Researcher: A strand glutamate, set beside a loop of mostly small residues, marks this site on bacterial large ribosomal subunit protein bL21. The binder is an antibody Fv.

Target: MYAIVKAGSTQQKVAVGDVIEIDQIATGVGESVTLPVVLVVDGENVSSTGLDKASVTAEVLGGTKGPKIIIQKYKNKTGYKKRQGHRQKYTQVKVTAINA

Starting design: VH: QVQLQQSGPRLVRPSQTLSLTCAISGDSVSALARSWSWIRQSPSRGLEWLGRTFYSSSWKNDYAVSVKSRITVNPDTSRNQFTLQLNSVTPEDTALYYCARLISGYRETYYDYWGQGTLVTVSS VL: QSALTQPASVSGSPGQSITISCTGTSSDPGIIDFVSWYQQHPDKAPKVLLYDVTSRASGVSSRFSGSKSGNTASLTISGLQAEDQADYHCSSVINGRYWVFGGGTKLTVL

Folding the sequences together gives this model.
Amino acid sequence: MYAIVKAGSTQQKVAVGDVIEIDQIATGVGESVTLPVVLVVDGENVSSTGLDKASVTAEVLGGTKGPKIIIQKYKNKTGYKKRQGHRQKYTQVKVTAINA
Amino acid sequence: QVQLQQSGPRLVRPSQTLSLTCAISGDSVSALARSWSWIRQSPSRGLEWLGRTFYSSSWKNDYAVSVKSRITVNPDTSRNQFTLQLNSVTPEDTALYYCARLISGYRETYYDYWGQGTLVTVSS
Amino acid sequence: QSALTQPASVSGSPGQSITISCTGTSSDPGIIDFVSWYQQHPDKAPKVLLYDVTSRASGVSSRFSGSKSGNTASLTISGLQAEDQADYHCSSVINGRYWVFGGGTKLTVL
């Protein structure tokens, strides 16, 4: 069984036990949160029914920042060092339940 | 409807332990997606969050750094309440103490129910 | 000093709009991304007005609105009324573990 969730700007495929990153939320570390569900797949069944019956629950693990985008290829500190110091803020969560 | 009812002494001597109780009706102290906090208010410091307890797979706590060495917040599921213990109090702990529920939805996180407040004076 | 800074007082006349600021004091600009606002009348517990910067809690008048810019969140009260005279507190969370409040703002309705 897996679900597609959309928490922020992207959709993610999740199963129980997965650790994923979602756009930052204020929910406290160690708490449970219900994630917005796009669809649920249970074996051969695909459901995007009234959504009020489907749920994905996760435990908040902590805040993270995305990778800092750094140019690769340091060649002796010359040339192509191109820095783009951008970090997106995320909350790391562990999926604890998927209900159809 | 949810109500938080506080009880506890209003006068505590320096070096003693301040103990307050917050009884919950209309909700469970062990319910998911919420946590149970103690918040105090004084003229000099305004509102100050002290700590919380909550249940998610197990009982958990978070405490403000300023009081971490002296504070304990405990649930009592049999009486549906939670308590504050603040050890080794000084006159600087004199404040109006509130208990409060923090609701925690996906994008909906705030303190929605508060106790009536207990003015605690720490004095000789 | 609190991680959130508010002016000590503001004032306005009935019918005017006023704005109360809540500024992060650290290098963590994310602190104002989840600001909530509380109204507190004398001898009463605080009551939530806004959460998630701009969202109104149930039953809160549309005269109360929120915004943010840079490292500052703002509460705006339009059509000021005598009943709006109260203390106003902003609040947020640091690292998902530590809740903080601003120092509070006393609003006087002239």

Modeller: That is Glu31. Numbering is sequential along each chain; H: and L: mark the heavy and light chains, and target residues have no prefix. All structures and outcomes here are computed, with nothing measured in an assay.

Researcher: The starting design is the current lead. What does H:S104P/L:G30D do? H:Ser104 in CDR-H3 hydrogen-bonds to Glu31, and L:Gly30 in CDR-L1 grazes Lys89.

Modeller: Predicted binding is reduced. The variant has no reliable placement on the target, and this comparison cannot separate the mutations.

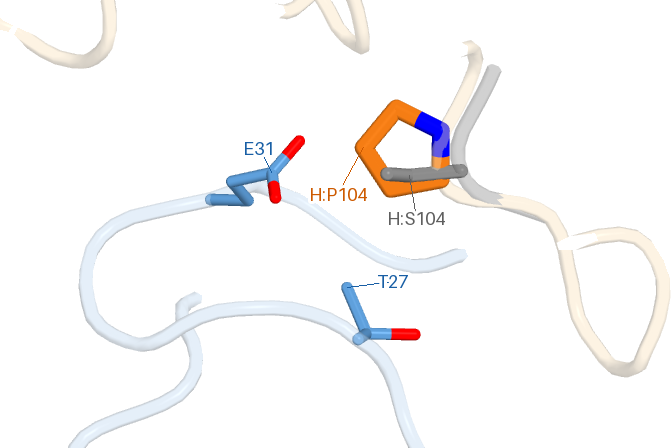
H:S104P is overlaid on the earlier pose near Thr27 and Glu31, with the old side chain gray, the new one orange and target residues blue. Here and below, any dashes link polar atoms that lie close in one sampled model; the discussion ignores those that don't recur across predictions.

Researcher: And H:S35G/L:F34A? H:Ser35 in CDR-H1 has no consistent contact, while L:Phe34 in CDR-L1 rests against Gln24, Ile25 and Ala26.

Modeller: It comes out far behind in the prediction, with an uncertain pose. Losing the ring that covers this loop could explain that, but so could a more flexible CDR-H1.

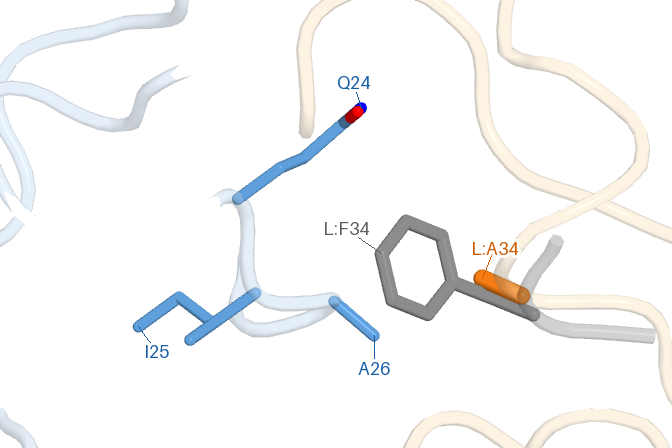
L:F34A is shown with Gln24, Ile25 and Ala26.

Researcher: What about H:S104P alone, replacing the serine bonded to Glu31?

Modeller: Predicted binding is greatly reduced, and no clear pose emerges. Proline removes the hydroxyl and backbone NH and restricts the loop, any of which may matter. The earlier pair's smaller setback hints that L:G30D partly compensates.

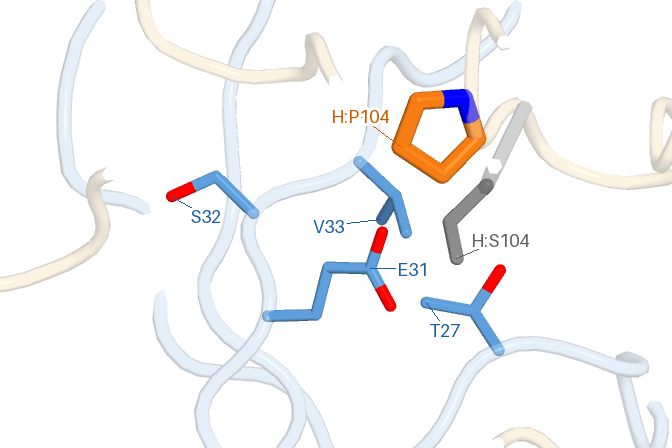
H:S104P is shown with Thr27, Glu31, Ser32 and Val33.

Researcher: H:S35R enlarges that CDR-H1 serine with no regular partner. What happens?

Modeller: The variant falls behind in the prediction. Its placement is unresolved, so contacts offer no explanation, though arginine may be too bulky here.

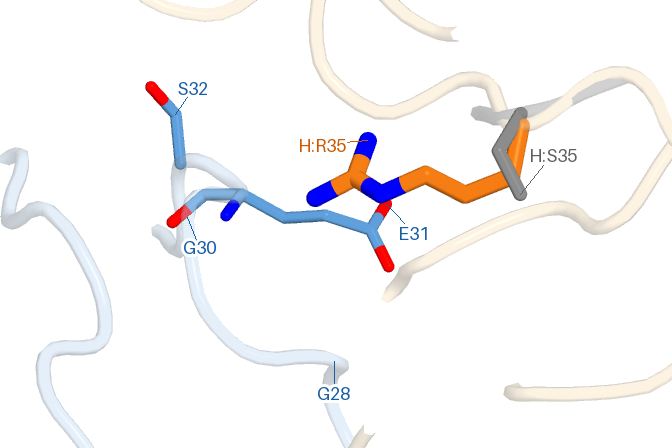
H:S35R is overlaid on the earlier pose near Gly30, Glu31 and Ser32.

Researcher: H:R52E reverses the charge of the CDR-H2 arginine that lies against Glu31 in a salt bridge.

Modeller: Predicted binding is about unchanged. Like charges now sit close, but the pose shifts: H:Leu32 meets Thr57, and H:Ala33 engages Ser32 and Val33. These gains may offset the lost bridge and hydrogen bonds.

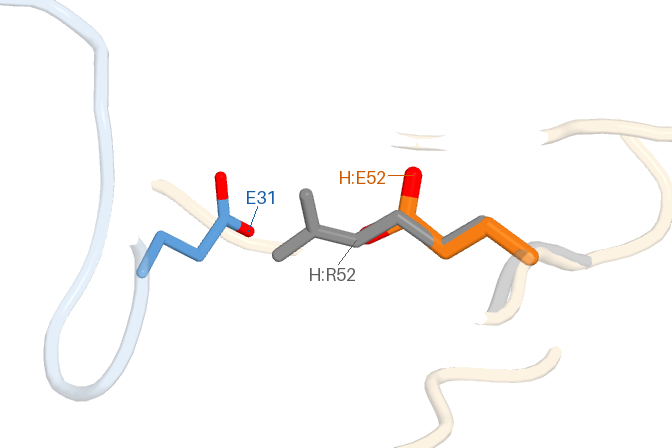
H:R52E is shown beside Glu31, with the old binder overlaid on the new pose.

Researcher: How does H:L102N fare? This CDR-H3 leucine makes no lasting target contact.

Modeller: It comes out behind in the prediction, without a dependable pose. Leucine perhaps supports the loop through internal packing that polar asparagine cannot supply.

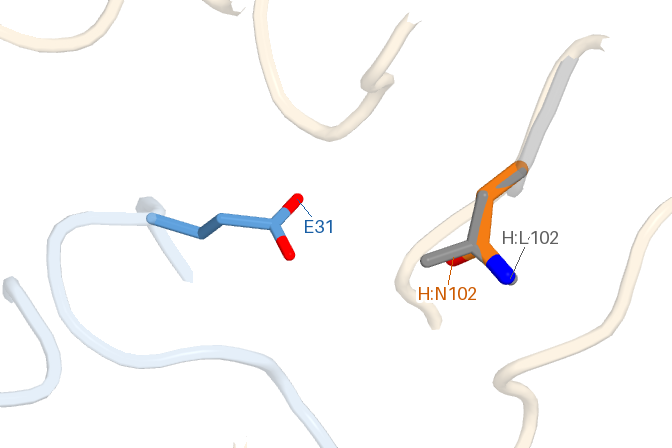
H:L102N is overlaid on the earlier pose near Glu31.

Researcher: And H:R107Q, where the CDR-H3 arginine hydrogen-bonds to the Gln24 backbone?

Modeller: The prediction is roughly level. Glutamine only brushes Ile25, suggesting that the arginine's bond contributes little.

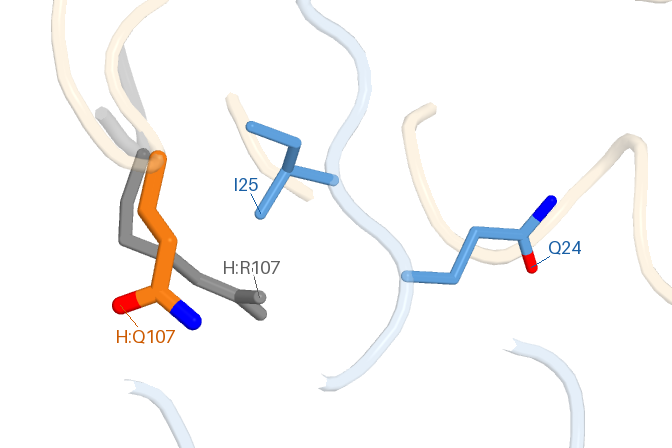
H:R107Q is shown with Gln24 and Ile25.

Researcher: H:S104Y swaps the serine bonded to Glu31 for an aromatic residue.

Modeller: Predicted binding is essentially unchanged. In a shifted pose, tyrosine keeps that bond, lies against Thr27, Glu31 and Val33, and pairs backbones with Thr34. Losses elsewhere, including the H:Lys60 salt bridge to Glu59, may cancel the gains.

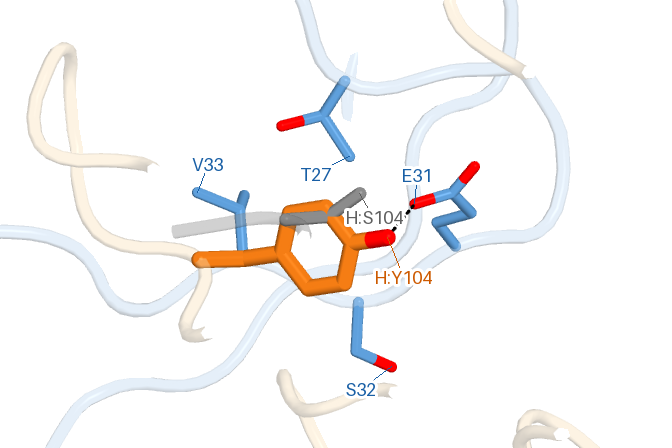
H:S104Y is shown with Thr27, Glu31, Ser32 and Val33.

Researcher: What of L:G30Y, at the glycine that skims Lys89?

Modeller: Predicted binding is improved, making this the current lead. Tyrosine hydrogen-bonds to His86 and leans on Arg87 and Lys89, probably helping by covering surface that glycine cannot reach. CDR-H3 gains backbone pairing with Ala26 and Thr27, although H:Arg107 releases Gln24.

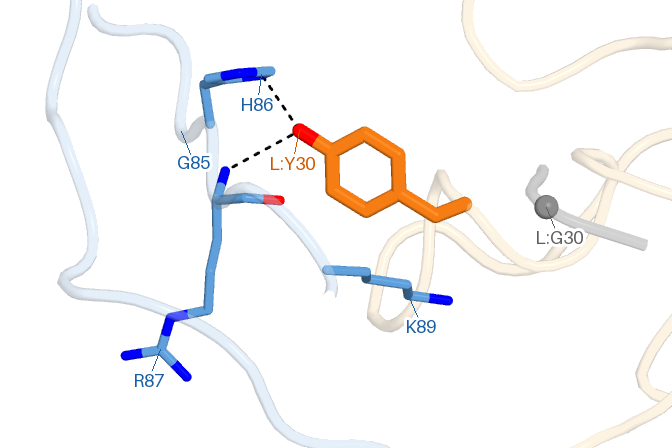
L:G30Y is shown with His86, Arg87 and Lys89.

Researcher: With that tyrosine carried forward, H:Ser104 still bonds to Glu31. What does H:S104P do here?

Modeller: It comes out far behind in the prediction, with no settled pose. The added light-chain contacts apparently cannot make up for proline.

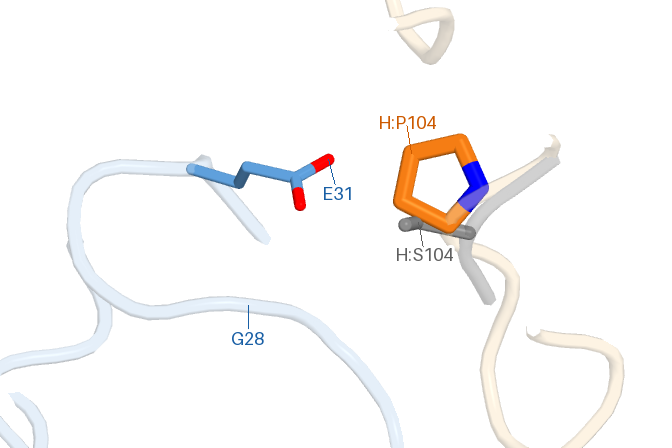
H:S104P is overlaid on the earlier pose near Gly28 and Glu31.

Researcher: And H:S104K, putting a positive charge in place of that same Glu31 partner?

Modeller: Predicted binding is sharply reduced, and the placement is uncertain. Since serine and tyrosine are tolerated, a hydroxyl may suit this position better than a long, charged side chain.

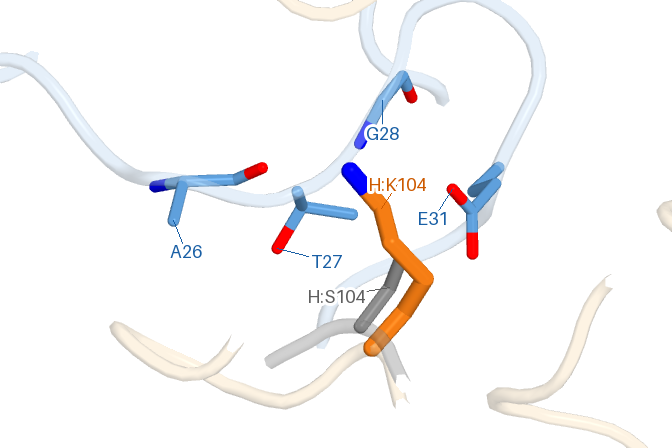
H:S104K is overlaid on the earlier pose near Ala26, Thr27, Gly28 and Glu31.

Researcher: L:G96S alters a CDR-L3 glycine whose backbone hydrogen-bonds to that of Val29.

Modeller: This variant lands far behind in the prediction and lacks a trustworthy pose. The turn may need backbone angles or close spacing that favor glycine.

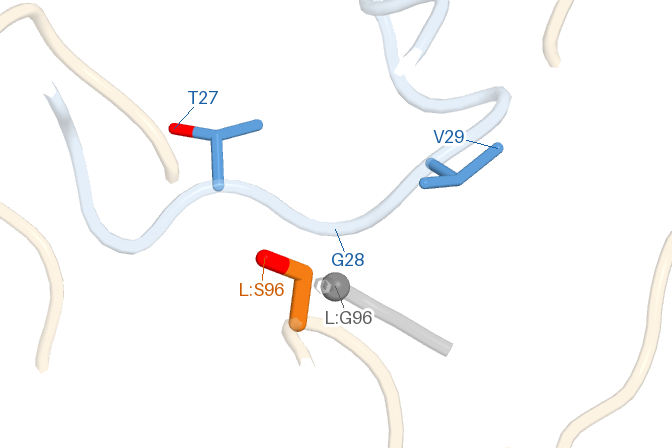
L:G96S is shown with Thr27, Gly28 and Val29.

Researcher: What about H:F54Y/L:Y30D? H:Phe54 in CDR-H2 covers Gly30 and Glu31, while L:Tyr30 contacts His86, Arg87 and Lys89.

Modeller: It comes out ahead in the prediction, and both mutations enter the current lead. L:Asp30 forms a salt bridge with Lys89, and H:Tyr54 stays against Glu31. The pose shifts, bringing H:Leu32 onto Thr57 and H:Ala33 onto Val33, while H:Ser104 loses its Glu31 bond. Charge pairing plausibly helps, but neither mutation can take the credit alone.

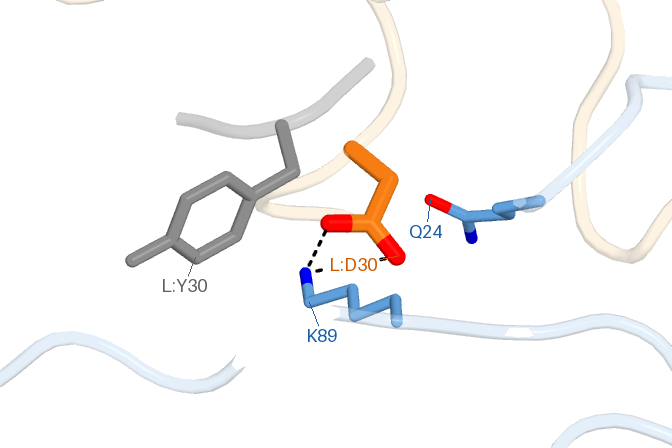
L:Y30D is shown with Gln24 and Lys89, with the old binder overlaid on the new pose.

Researcher: H:Y54V removes the ring now resting on Glu31. How does that compare?

Modeller: Predicted binding stays about the same. Valine still touches Glu31, so a ring seems dispensable, even though H:Ser56 and H:Ser57 lose hydrogen bonds to Ser32 and Glu59, respectively. The current lead keeps tyrosine.

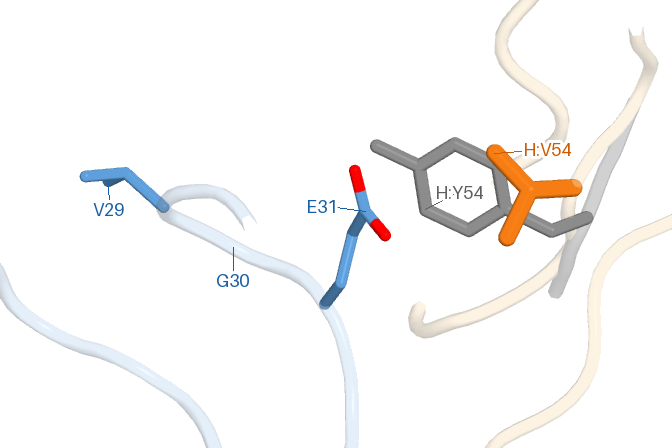
H:Y54V is shown with Val29, Gly30 and Glu31.

Researcher: And H:G105I, at a CDR-H3 glycine in faint contact with Val33 and Thr34?

Modeller: Predicted binding is improved, and this becomes the current lead. Isoleucine itself only grazes the same residues. However, H:Ser104 gains contacts with Thr27 and Val33, and H:Thr109 meets Ala26, while H:Tyr106 leaves Asp23. The branched residue may act indirectly by restraining the loop.

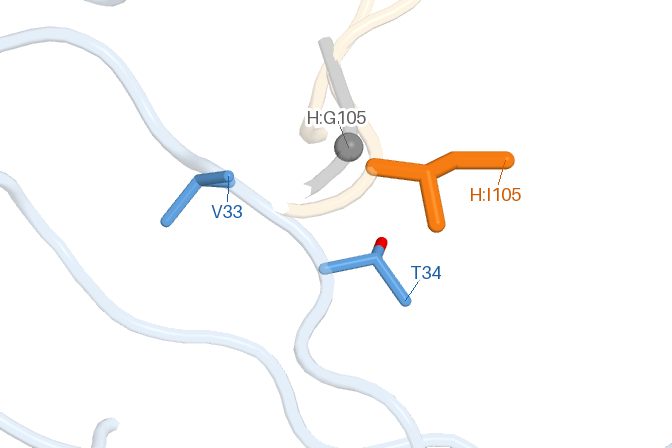
H:G105I is shown with Val33 and Thr34.

Researcher: L:W99R replaces a CDR-L3 tryptophan that now has no persistent target contact.

Modeller: The variant is about level in the prediction and is not kept. Arginine just reaches Ala26 while H:Thr109 loses its contact there, suggesting little net gain.

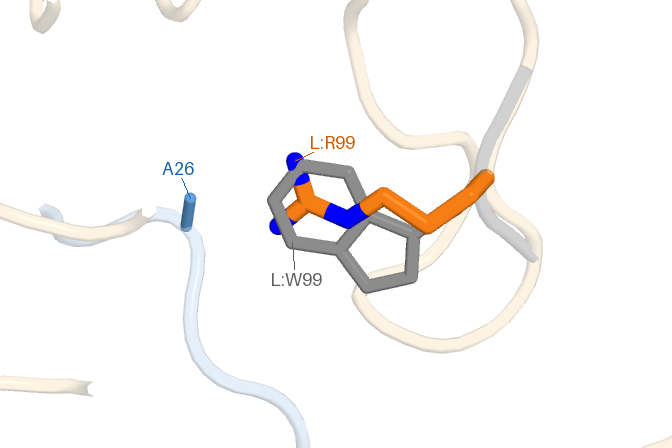
L:W99R is shown beside Ala26, with the old binder overlaid on the new pose.

Researcher: What does H:R52E do in this background, where the arginine still forms a salt bridge with Glu31?

Modeller: Predicted binding is greatly reduced, with no convincing pose. Repulsion from Glu31 is a likely cause. The CDR-H1 contacts that may cushion this mutation in the starting design are already present here, so they cannot offer fresh compensation.

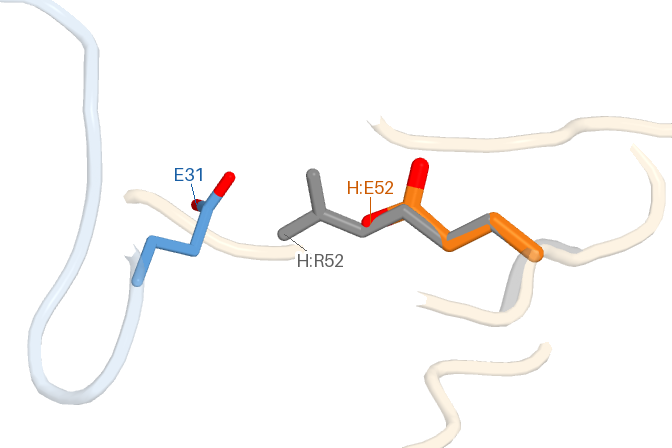
H:R52E is overlaid on the earlier pose near Glu31.

Researcher: Which design is best overall?

Modeller: The one carrying H:F54Y/H:G105I/L:G30D relative to the start. It comes out far ahead of the starting design in the prediction, with a confidently modelled interface.

Final design: VH: QVQLQQSGPRLVRPSQTLSLTCAISGDSVSALARSWSWIRQSPSRGLEWLGRTYYSSSWKNDYAVSVKSRITVNPDTSRNQFTLQLNSVTPEDTALYYCARLISIYRETYYDYWGQGTLVTVSS VL: QSALTQPASVSGSPGQSITISCTGTSSDPDIIDFVSWYQQHPDKAPKVLLYDVTSRASGVSSRFSGSKSGNTASLTISGLQAEDQADYHCSSVINGRYWVFGGGTKLTVL

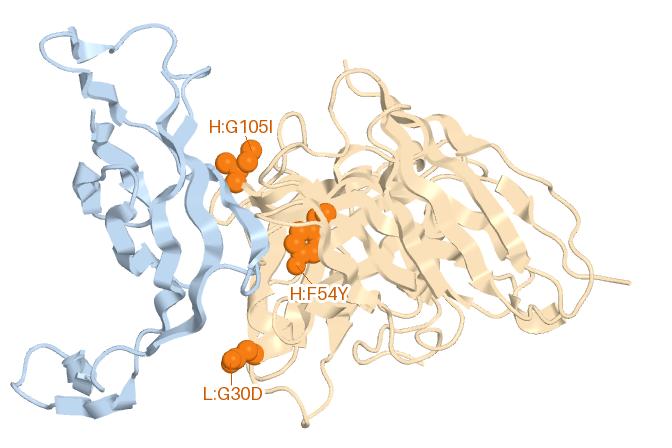
The whole final complex shows the target in pale blue, the binder in pale orange and side chains that differ from the start as orange spheres.

Researcher: So what does this target want from a binder?

Modeller: The predictions favor complementary charges, with H:Arg52 facing Glu31 and L:Asp30 facing Lys89, where tyrosine also improves on glycine. Aromatic rings provide broad packing: H:Tyr106 against Ala7, Ile22, Ile25 and Pro36, and L:Phe34 across Gln24 to Ala26. H:Leu32 and H:Ala33 add nonpolar contact around Ser32, while the small hydroxyl residues H:Ser56, H:Ser57 and H:Ser104 supply hydrogen bonds. Isoleucine is preferred to glycine at H:105, and H:54 accepts a ring or valine.

They also favor keeping L:Gly96 and H:Leu102, and avoiding proline or lysine at H:104, arginine at H:35 and the H:S35G/L:F34A pair. Glutamate at H:52, though tolerated at the start, is strongly disfavored in the final predicted interface.